# A minibinder against a HotDog ACOT-type domain

The starting design is an 80-residue minibinder that lays a strand and a helix against its target, a HotDog ACOT-type domain-containing protein.

Target: MNELVLPNDTNTFGNLMGGRLLYWMDICAAMAAQKHCSHVVVTASVDNVSFKHPIKLGDAVMIEARVTRGFNTSVEVRLDVWAQDLPSGTKIKSNEAYYTFVAIDRDGNTIIVPELVPESKHEQLLYEGALRRRQLRLILGGKMQPDDATELKALFMESQKGA

Starting binder: MTFEEKIERANRYTRPDDDGPGIRATARRLPDGRYEINVVVYASGDPDVEPLVYNVIVDREEAARVFDNLERFIEYFILR

A model of the two together, with the target as the first chain:
């Protein structure tokens, strides 16, 4: 997904408004999720990291979205956002995000989503990390106790080995 | 601990410079009175290990619950 930053997209400093960027990100993520699930999706959560690099008037905003993993009735989508200065071609990372969507049928009932089979090394890393990110989200949302978070416990045990 | 104290404490957590686990948490009040909470969890100091990210925009009451859950997370994984 590519968007050109126009005057109406910017604040008084000539920088892309955050709300406009989030709107583009939401659309791109939802399209990826709907394509994977073959159903309408609803957003359950958004975990965004901004690198605080200003996106300026005339920049191209490039957004890539990919499904990382399915979880029964939900999918996680990874987004990568770059700002490109078109005259120079310089491209700088602006944002990384993880969206969680729930797939629903026409009656509003949740449906089981297709499995994702990771193929590349990068896809495998995103796939393995998705369960850890889900457990973090469940803990902070009050739906899981830390002691029950087996994947997070395994991750932190590995870091304690110091290898 | 008051909500304001929880916000201030969250803003003091930093990523460790070693192989130990760490957390960076921020909370800011939005113009509409809601709170944006951003939590980044580092399981190790290895830059090749991707951190885990949690970000929500919630009202004050839900934000207080998120911080209570964050305190339990920190106590279990970071401080112990």
């Amino acid at each position: 997904m590519n968007e050109l930053v126009l005057p109406n997209d910017t604040n008084t400093f000539g920088n892309l408004m955050g709300g406009r960027l989030l709107y583009w990100m939401d659309i791109c993520a939802a399209m990826a999720a709907q394509k994977h699930c073959s159903h309408v999706v609803v957003t359950a959560s958004v975990d965004n990291v901004s690198f605080k690099h200003p996106i300026k008037l005339g920049d191209a905003v490039m957004i890539e979205a990919r499904v990382t993993r399915g979880f029964n009735t939900s999918v996680e989508v990874r987004l990568d956002v770059w700002a490109q200065d078109l005259p120079s071609g310089t491209k700088i990372k602006s944002n990384e995000a993880y969206y969680t969507f729930v797939a629903i049928d026409r009656d509003g009932n949740t449906i089981i989503v297709p499995e994702l089979v990771p193929e590349s090394k990068h896809e495998q890393l995103l796939y393995e990390g998705a369960l850890r990110r889900r457990q973090l989200r469940l803990i902070l949302g009050g739906k899981m106790q830390p002691d029950d978070a087996t994947e997070l416990k395994a991750l932190f045990m590995e870091s304690q080995k110091g290898a | 601990m008051t909500f304001e104290e929880k916000i201030e404490r969250a803003n003091r957590y930093t990523r460790p410079d070693d192989d130990g686990p760490g957390i960076r948490a921020t909370a800011r009040r939005l113009p509409d009175g809601r709170y944006e909470i951003n939590v980044v969890v580092y399981a190790s100091g290895d830059p090749d290990v991707e951190p885990l990210v949690y970000n929500v925009i919630v009202d004050r009451e839900e934000a207080a619950r998120v911080f209570d859950n964050l305190e339990r997370f920190i106590e279990y994984f970071i401080l112990r």

Binder strand 3 runs along a target strand, with N55 making a backbone hydrogen bond to target D47. Binder helix 2 sets L70, F73, Y76 and F77 against a largely helical surface that includes target L136, I139, L140, P146 and F156.

Every structure and binding effect here is computed rather than measured. Each mutant is built on, and compared with, the best design so far, called the reference. All replacements are in the binder.

## N55→P and R72→Y

In the prediction, this pair appears to compromise binding severely. No reliable pose emerges. Proline lacks a backbone NH and fits strands poorly, so it may disrupt the pairing of N55 with target D47. R72, in helix 2, only grazed target Q145 and P146, but its replacement could also contribute.

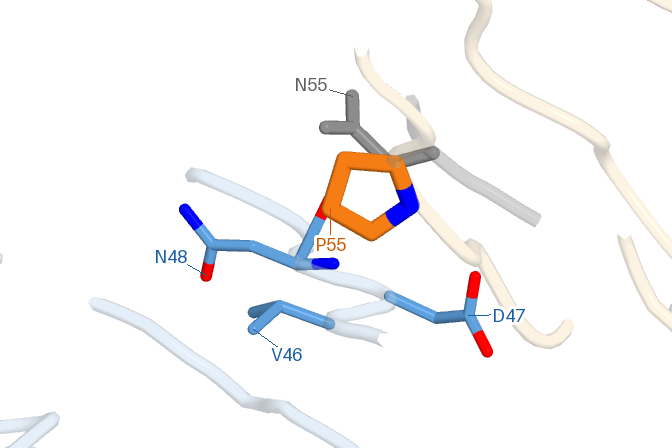
N55→P laid onto the reference pose near target V46, D47 and N48, with the old side chain gray, the new one orange and target residues blue. Each close-up shows one of several predicted models, with close polar atoms joined by dashes; the description keeps to bonds found in a majority of the models.

## V56→R and E62→R

Benchmarked against the reference, this mutant ranks higher for predicted binding. In strand 3, V56 had no steady contact, whereas arginine reaches target D47 and forms a salt bridge. That plausibly outweighs its proximity to positively charged target R137 and the loss of binder Y54's contact with target L136. Position 62, in helix 2, makes no lasting contact either way, though its effect is not isolated. Both replacements enter the reference.

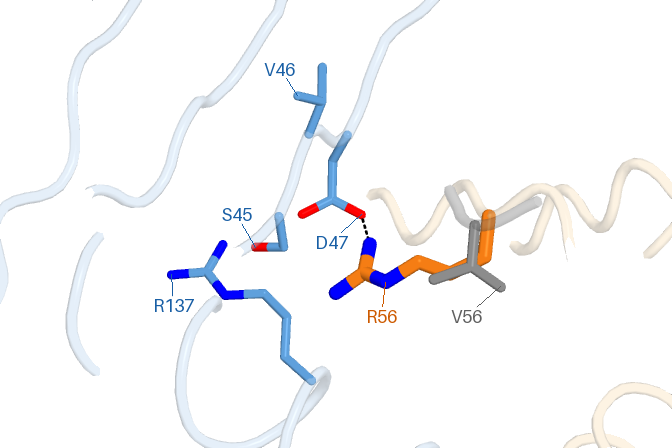
V56→R with target S45, V46, D47 and R137.

## Y54→L and F77→D

If these replacements were made, binding would probably be greatly weakened. Leucine in strand 3 keeps Y54's contacts with target R137 and L140 and adds D47. In helix 2, aspartate gains a salt bridge to target K153, but gives up F77's packing against L152 and F156 and sits near negatively charged D147. The salt bridge seems a poor trade for the ring.

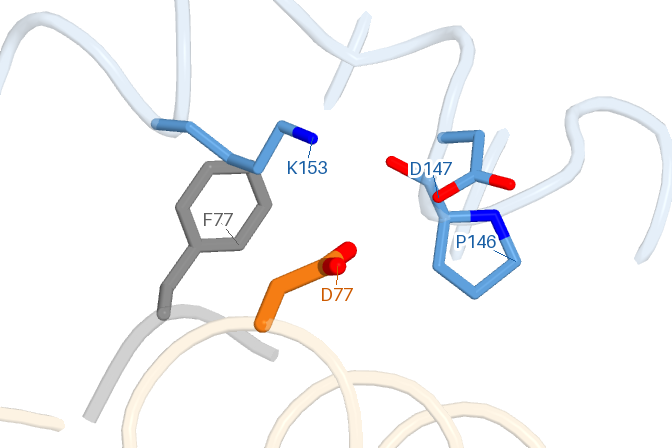
F77→D, with the old binder laid onto the new pose, near target P146, D147 and K153.

## Y54→D and F73→L

The model's output for this pair is impaired binding. Aspartate 54 brings a negative charge near target D47, and binder R56 loses its salt bridge there, bonding instead to the backbone of target R137. In helix 2, F73 spanned target L136, I139 and F156, but leucine reaches only I139. Either repulsion or thinner packing could explain the decline.

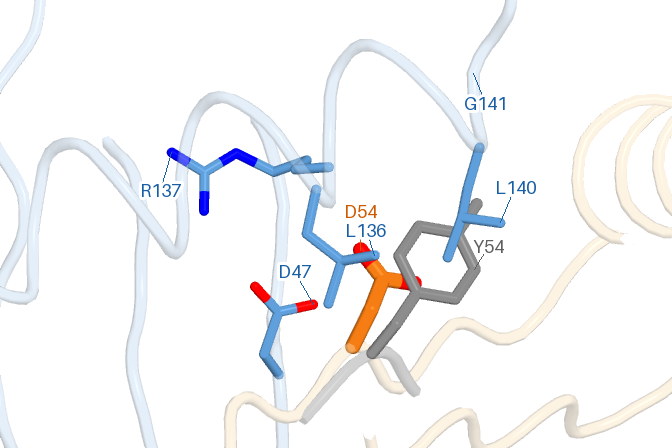
Y54→D with target D47, L136, R137, L140 and G141.

## N38→D and V66→I

This mutant is expected to bind more avidly than the reference. Its direct contacts hardly explain why: position 38, in strand 2, loses a glancing touch on target N48, and position 66, in helix 2, still only brushes target L140. Elsewhere, binder L52 gains packing on target L136, and N55 gains a hydrogen bond to the backbone of target N48, suggesting a subtle reseating. Both replacements are carried forward.

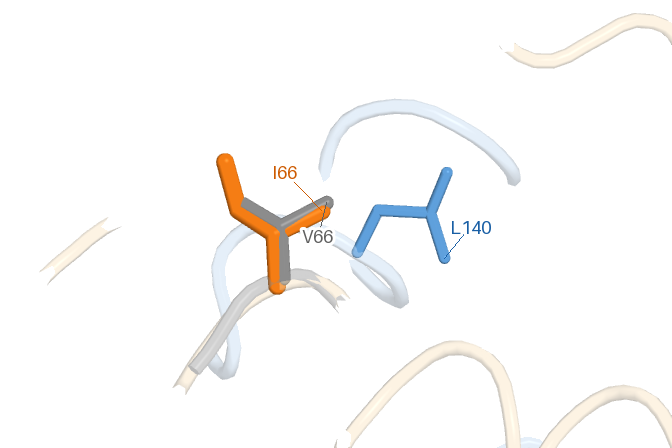
V66→I beside target L140.

## P47→R and N55→S

According to the model, this pair appears to compromise binding heavily. Binder loop position 47 has no steady contact before or after. Serine 55 only skims target V46, D47 and N48, losing both of asparagine's hydrogen bonds. The pose shifts, and binder E50 loses its links to target R78, Y98 and R133. Loosened strand pairing is a plausible cause.

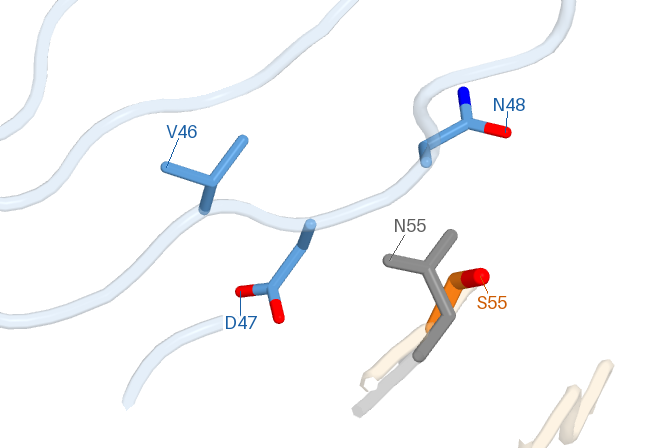
N55→S with target V46, D47 and N48.

## N69→I and F77→W

Set against the reference, this mutant ranks far lower for predicted binding. In helix 2, isoleucine adds packing on target I139 but cannot make N69's hydrogen bond to the backbone of target L140. Tryptophan keeps three of F77's partners and loses target L152, perhaps because the larger ring seats differently. Binder N55 also loses its bond to target N48.

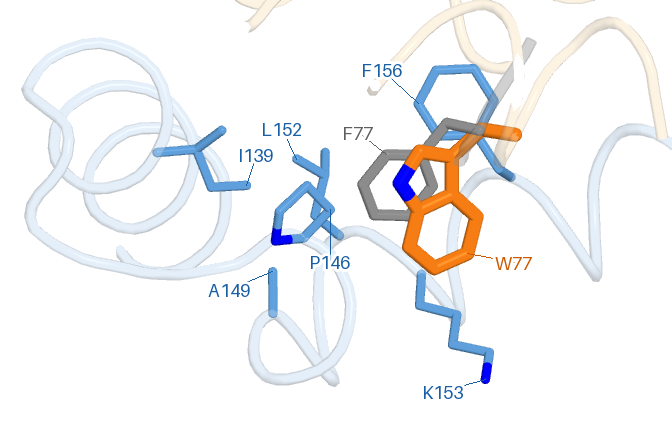
F77→W with target I139, P146, A149, L152, K153 and F156.

## N55→S and D59→S

With these replacements, binding would probably be much poorer. Loop position 59 has no steady target contact in either form. Serine 55 again loses the bonds to target D47 and N48, while binder E50 lets go of target Y98 and R133. The recurrence points toward position 55.

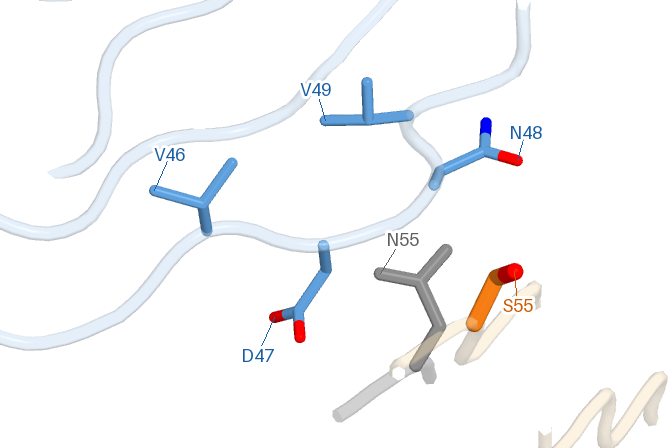
N55→S with target V46, D47, N48 and V49.

## P47→R and V53→P

The model predicts essentially unaltered binding. Arginine 47 again finds no steady partner. In strand 3, proline keeps V53's contact with target V49 and adds D47 and Y98, while binder L52 loses target L136. This strand position apparently tolerates proline, and the result suggests that P47→R was not the main liability when paired with N55→S. The reference stays.

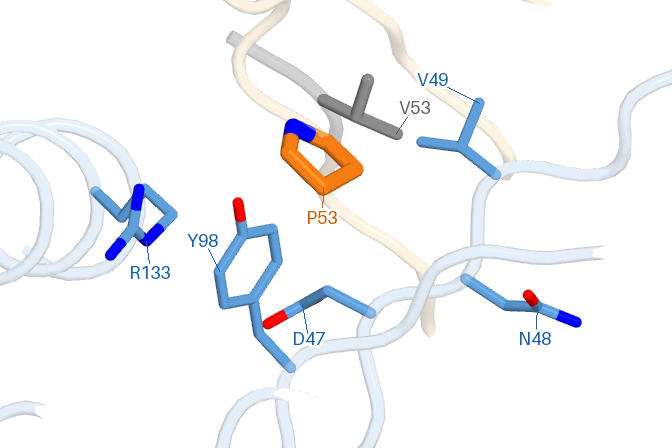
V53→P with target D47, N48, V49, Y98 and R133.

## E36→R and N55→S

This mutant should, by prediction, bind less avidly than the reference. Arginine 36, in strand 2, just grazes target S50. This time serine 55 keeps the hydrogen bonds to target D47 and N48, which may explain the milder decline than in the earlier serine mutants. However, binder E50 loses target R133, and L52 slips from target R133 and L136 to R132.

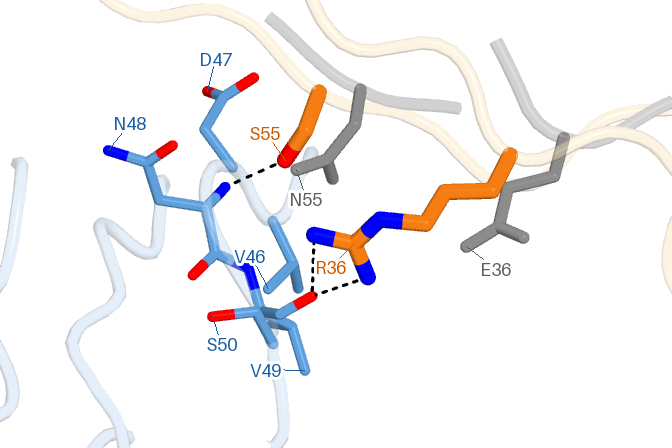
N55→S and E36→R with target V46, D47, N48, V49 and S50.

## G45→R and R56→T

In the calculation, this pair appears to compromise binding. Binder loop position 45 makes no steady contact either way. Threonine, short and uncharged, loses R56's salt bridge to target D47, supporting the inference that this bridge helps. Binder E50 and L52 also lose their hold on target R133.

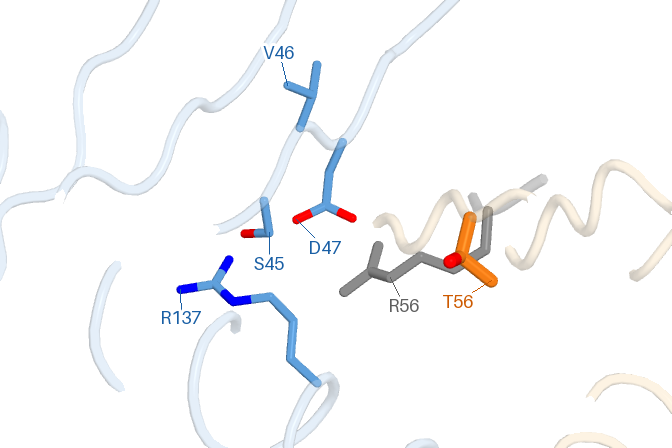
R56→T with target S45, V46, D47 and R137.

## A43→I and R72→V

Compared with the reference, this mutant ranks much lower for predicted binding. The model cannot place it with confidence. A43 sits in a loop against target L155 and F156, where isoleucine may be too bulky. Valine, a poor helix former, might also unsettle helix 2 at position 72.

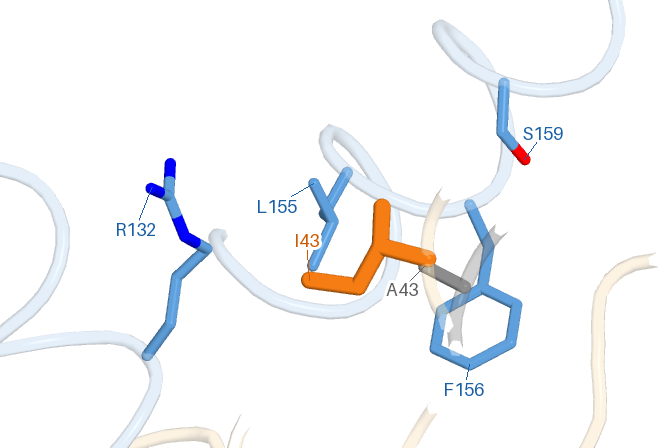
A43→I laid onto the reference pose near target R132, L155, F156 and S159.

## V53→E and Y76→F

If both replacements were made, binding would probably be compromised. Glutamate 53 still touches target V49, but carries a charge to this nonpolar contact. In helix 2, phenylalanine preserves Y76's packing on target P146, D147 and K153 while lacking the hydroxyl that bonded to D147. Binder L52 also loses target R133 and L136. Either replacement could be responsible.

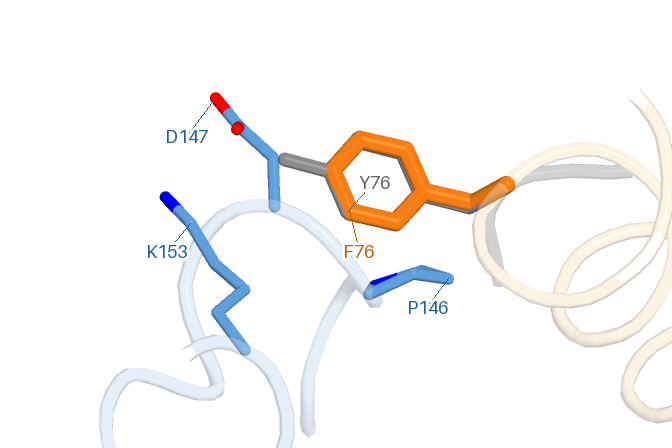
Y76→F with target P146, D147 and K153.

## L52→Q and L70→Y

The modelled result is sharply impaired binding. No dependable pose is found. Glutamine puts a polar amide where L52, in strand 3, packed on target R133 and L136. Tyrosine may crowd the spot where L70, in helix 2, met target L140.

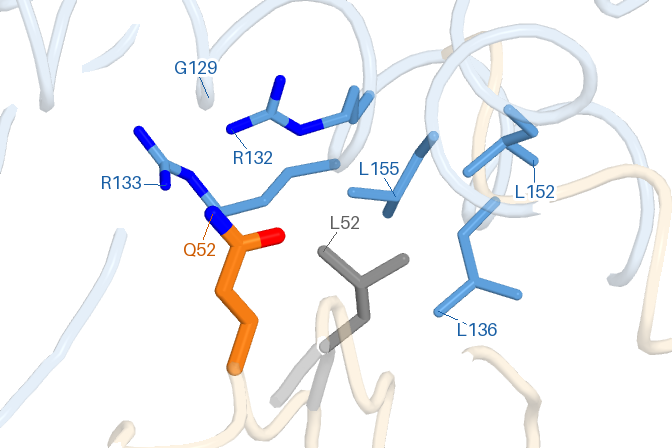
L52→Q laid onto the reference pose near target G129, R132, R133, L136, L152 and L155.

## L70→Y and F77→L

This mutant is expected to bind far less avidly than the reference. Again the pose is unresolved. Sharing L70→Y with the previous mutant makes tyrosine a suspect, although leucine 77 may also underfill the space among target P146, L152, K153 and F156.

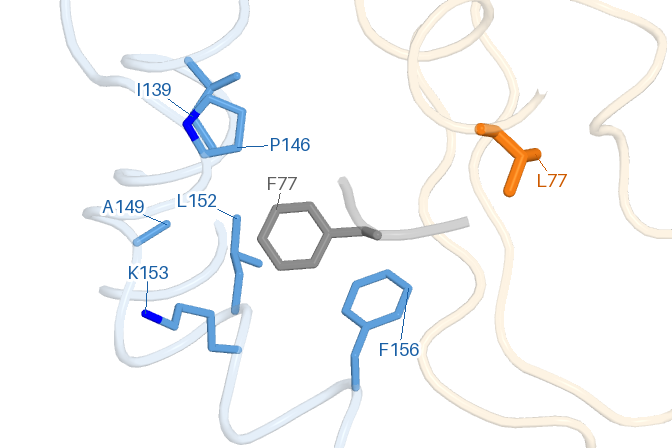
F77→L laid onto the reference pose near target I139, P146, A149, L152, K153 and F156.

## The best design

The best design carries V56→R, E62→R, N38→D and V66→I. Its predicted binding is far better than the start's, and its interface is modelled with confidence.

Final binder: MTFEEKIERANRYTRPDDDGPGIRATARRLPDGRYEIDVVVYASGDPDVEPLVYNRIVDRERAARIFDNLERFIEYFILR

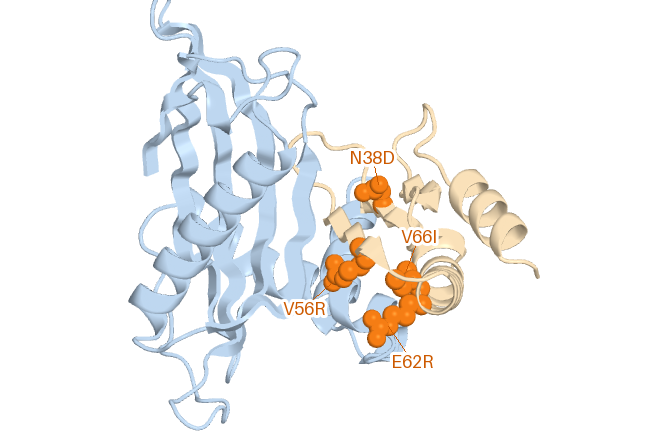
The final complex, with the target pale blue, the binder pale orange and side chains that differ from the start as orange spheres.

## What this target wants

Since replacements came in pairs, preferences at single positions are inferences. Along the target's strands, the predictions favor binder N55 bonding to D47 and N48, a long positive side chain at 56 reaching D47, and an acidic E50 meeting R78 and Y98, as well as helical R133.

Against the target's helical surface, they favor leucine at binder positions 52 and 70, a small residue at 43, and aromatic rings at 54, 73 and 77, with phenylalanine preferred at 77. Binder N69 and Y76 add hydrogen bonds to the target's L140 backbone and D147.

The predictions argue against proline or serine at 55, negative charge near target D47, added bulk at 43 or 70, and trading nonpolar packing for a salt bridge.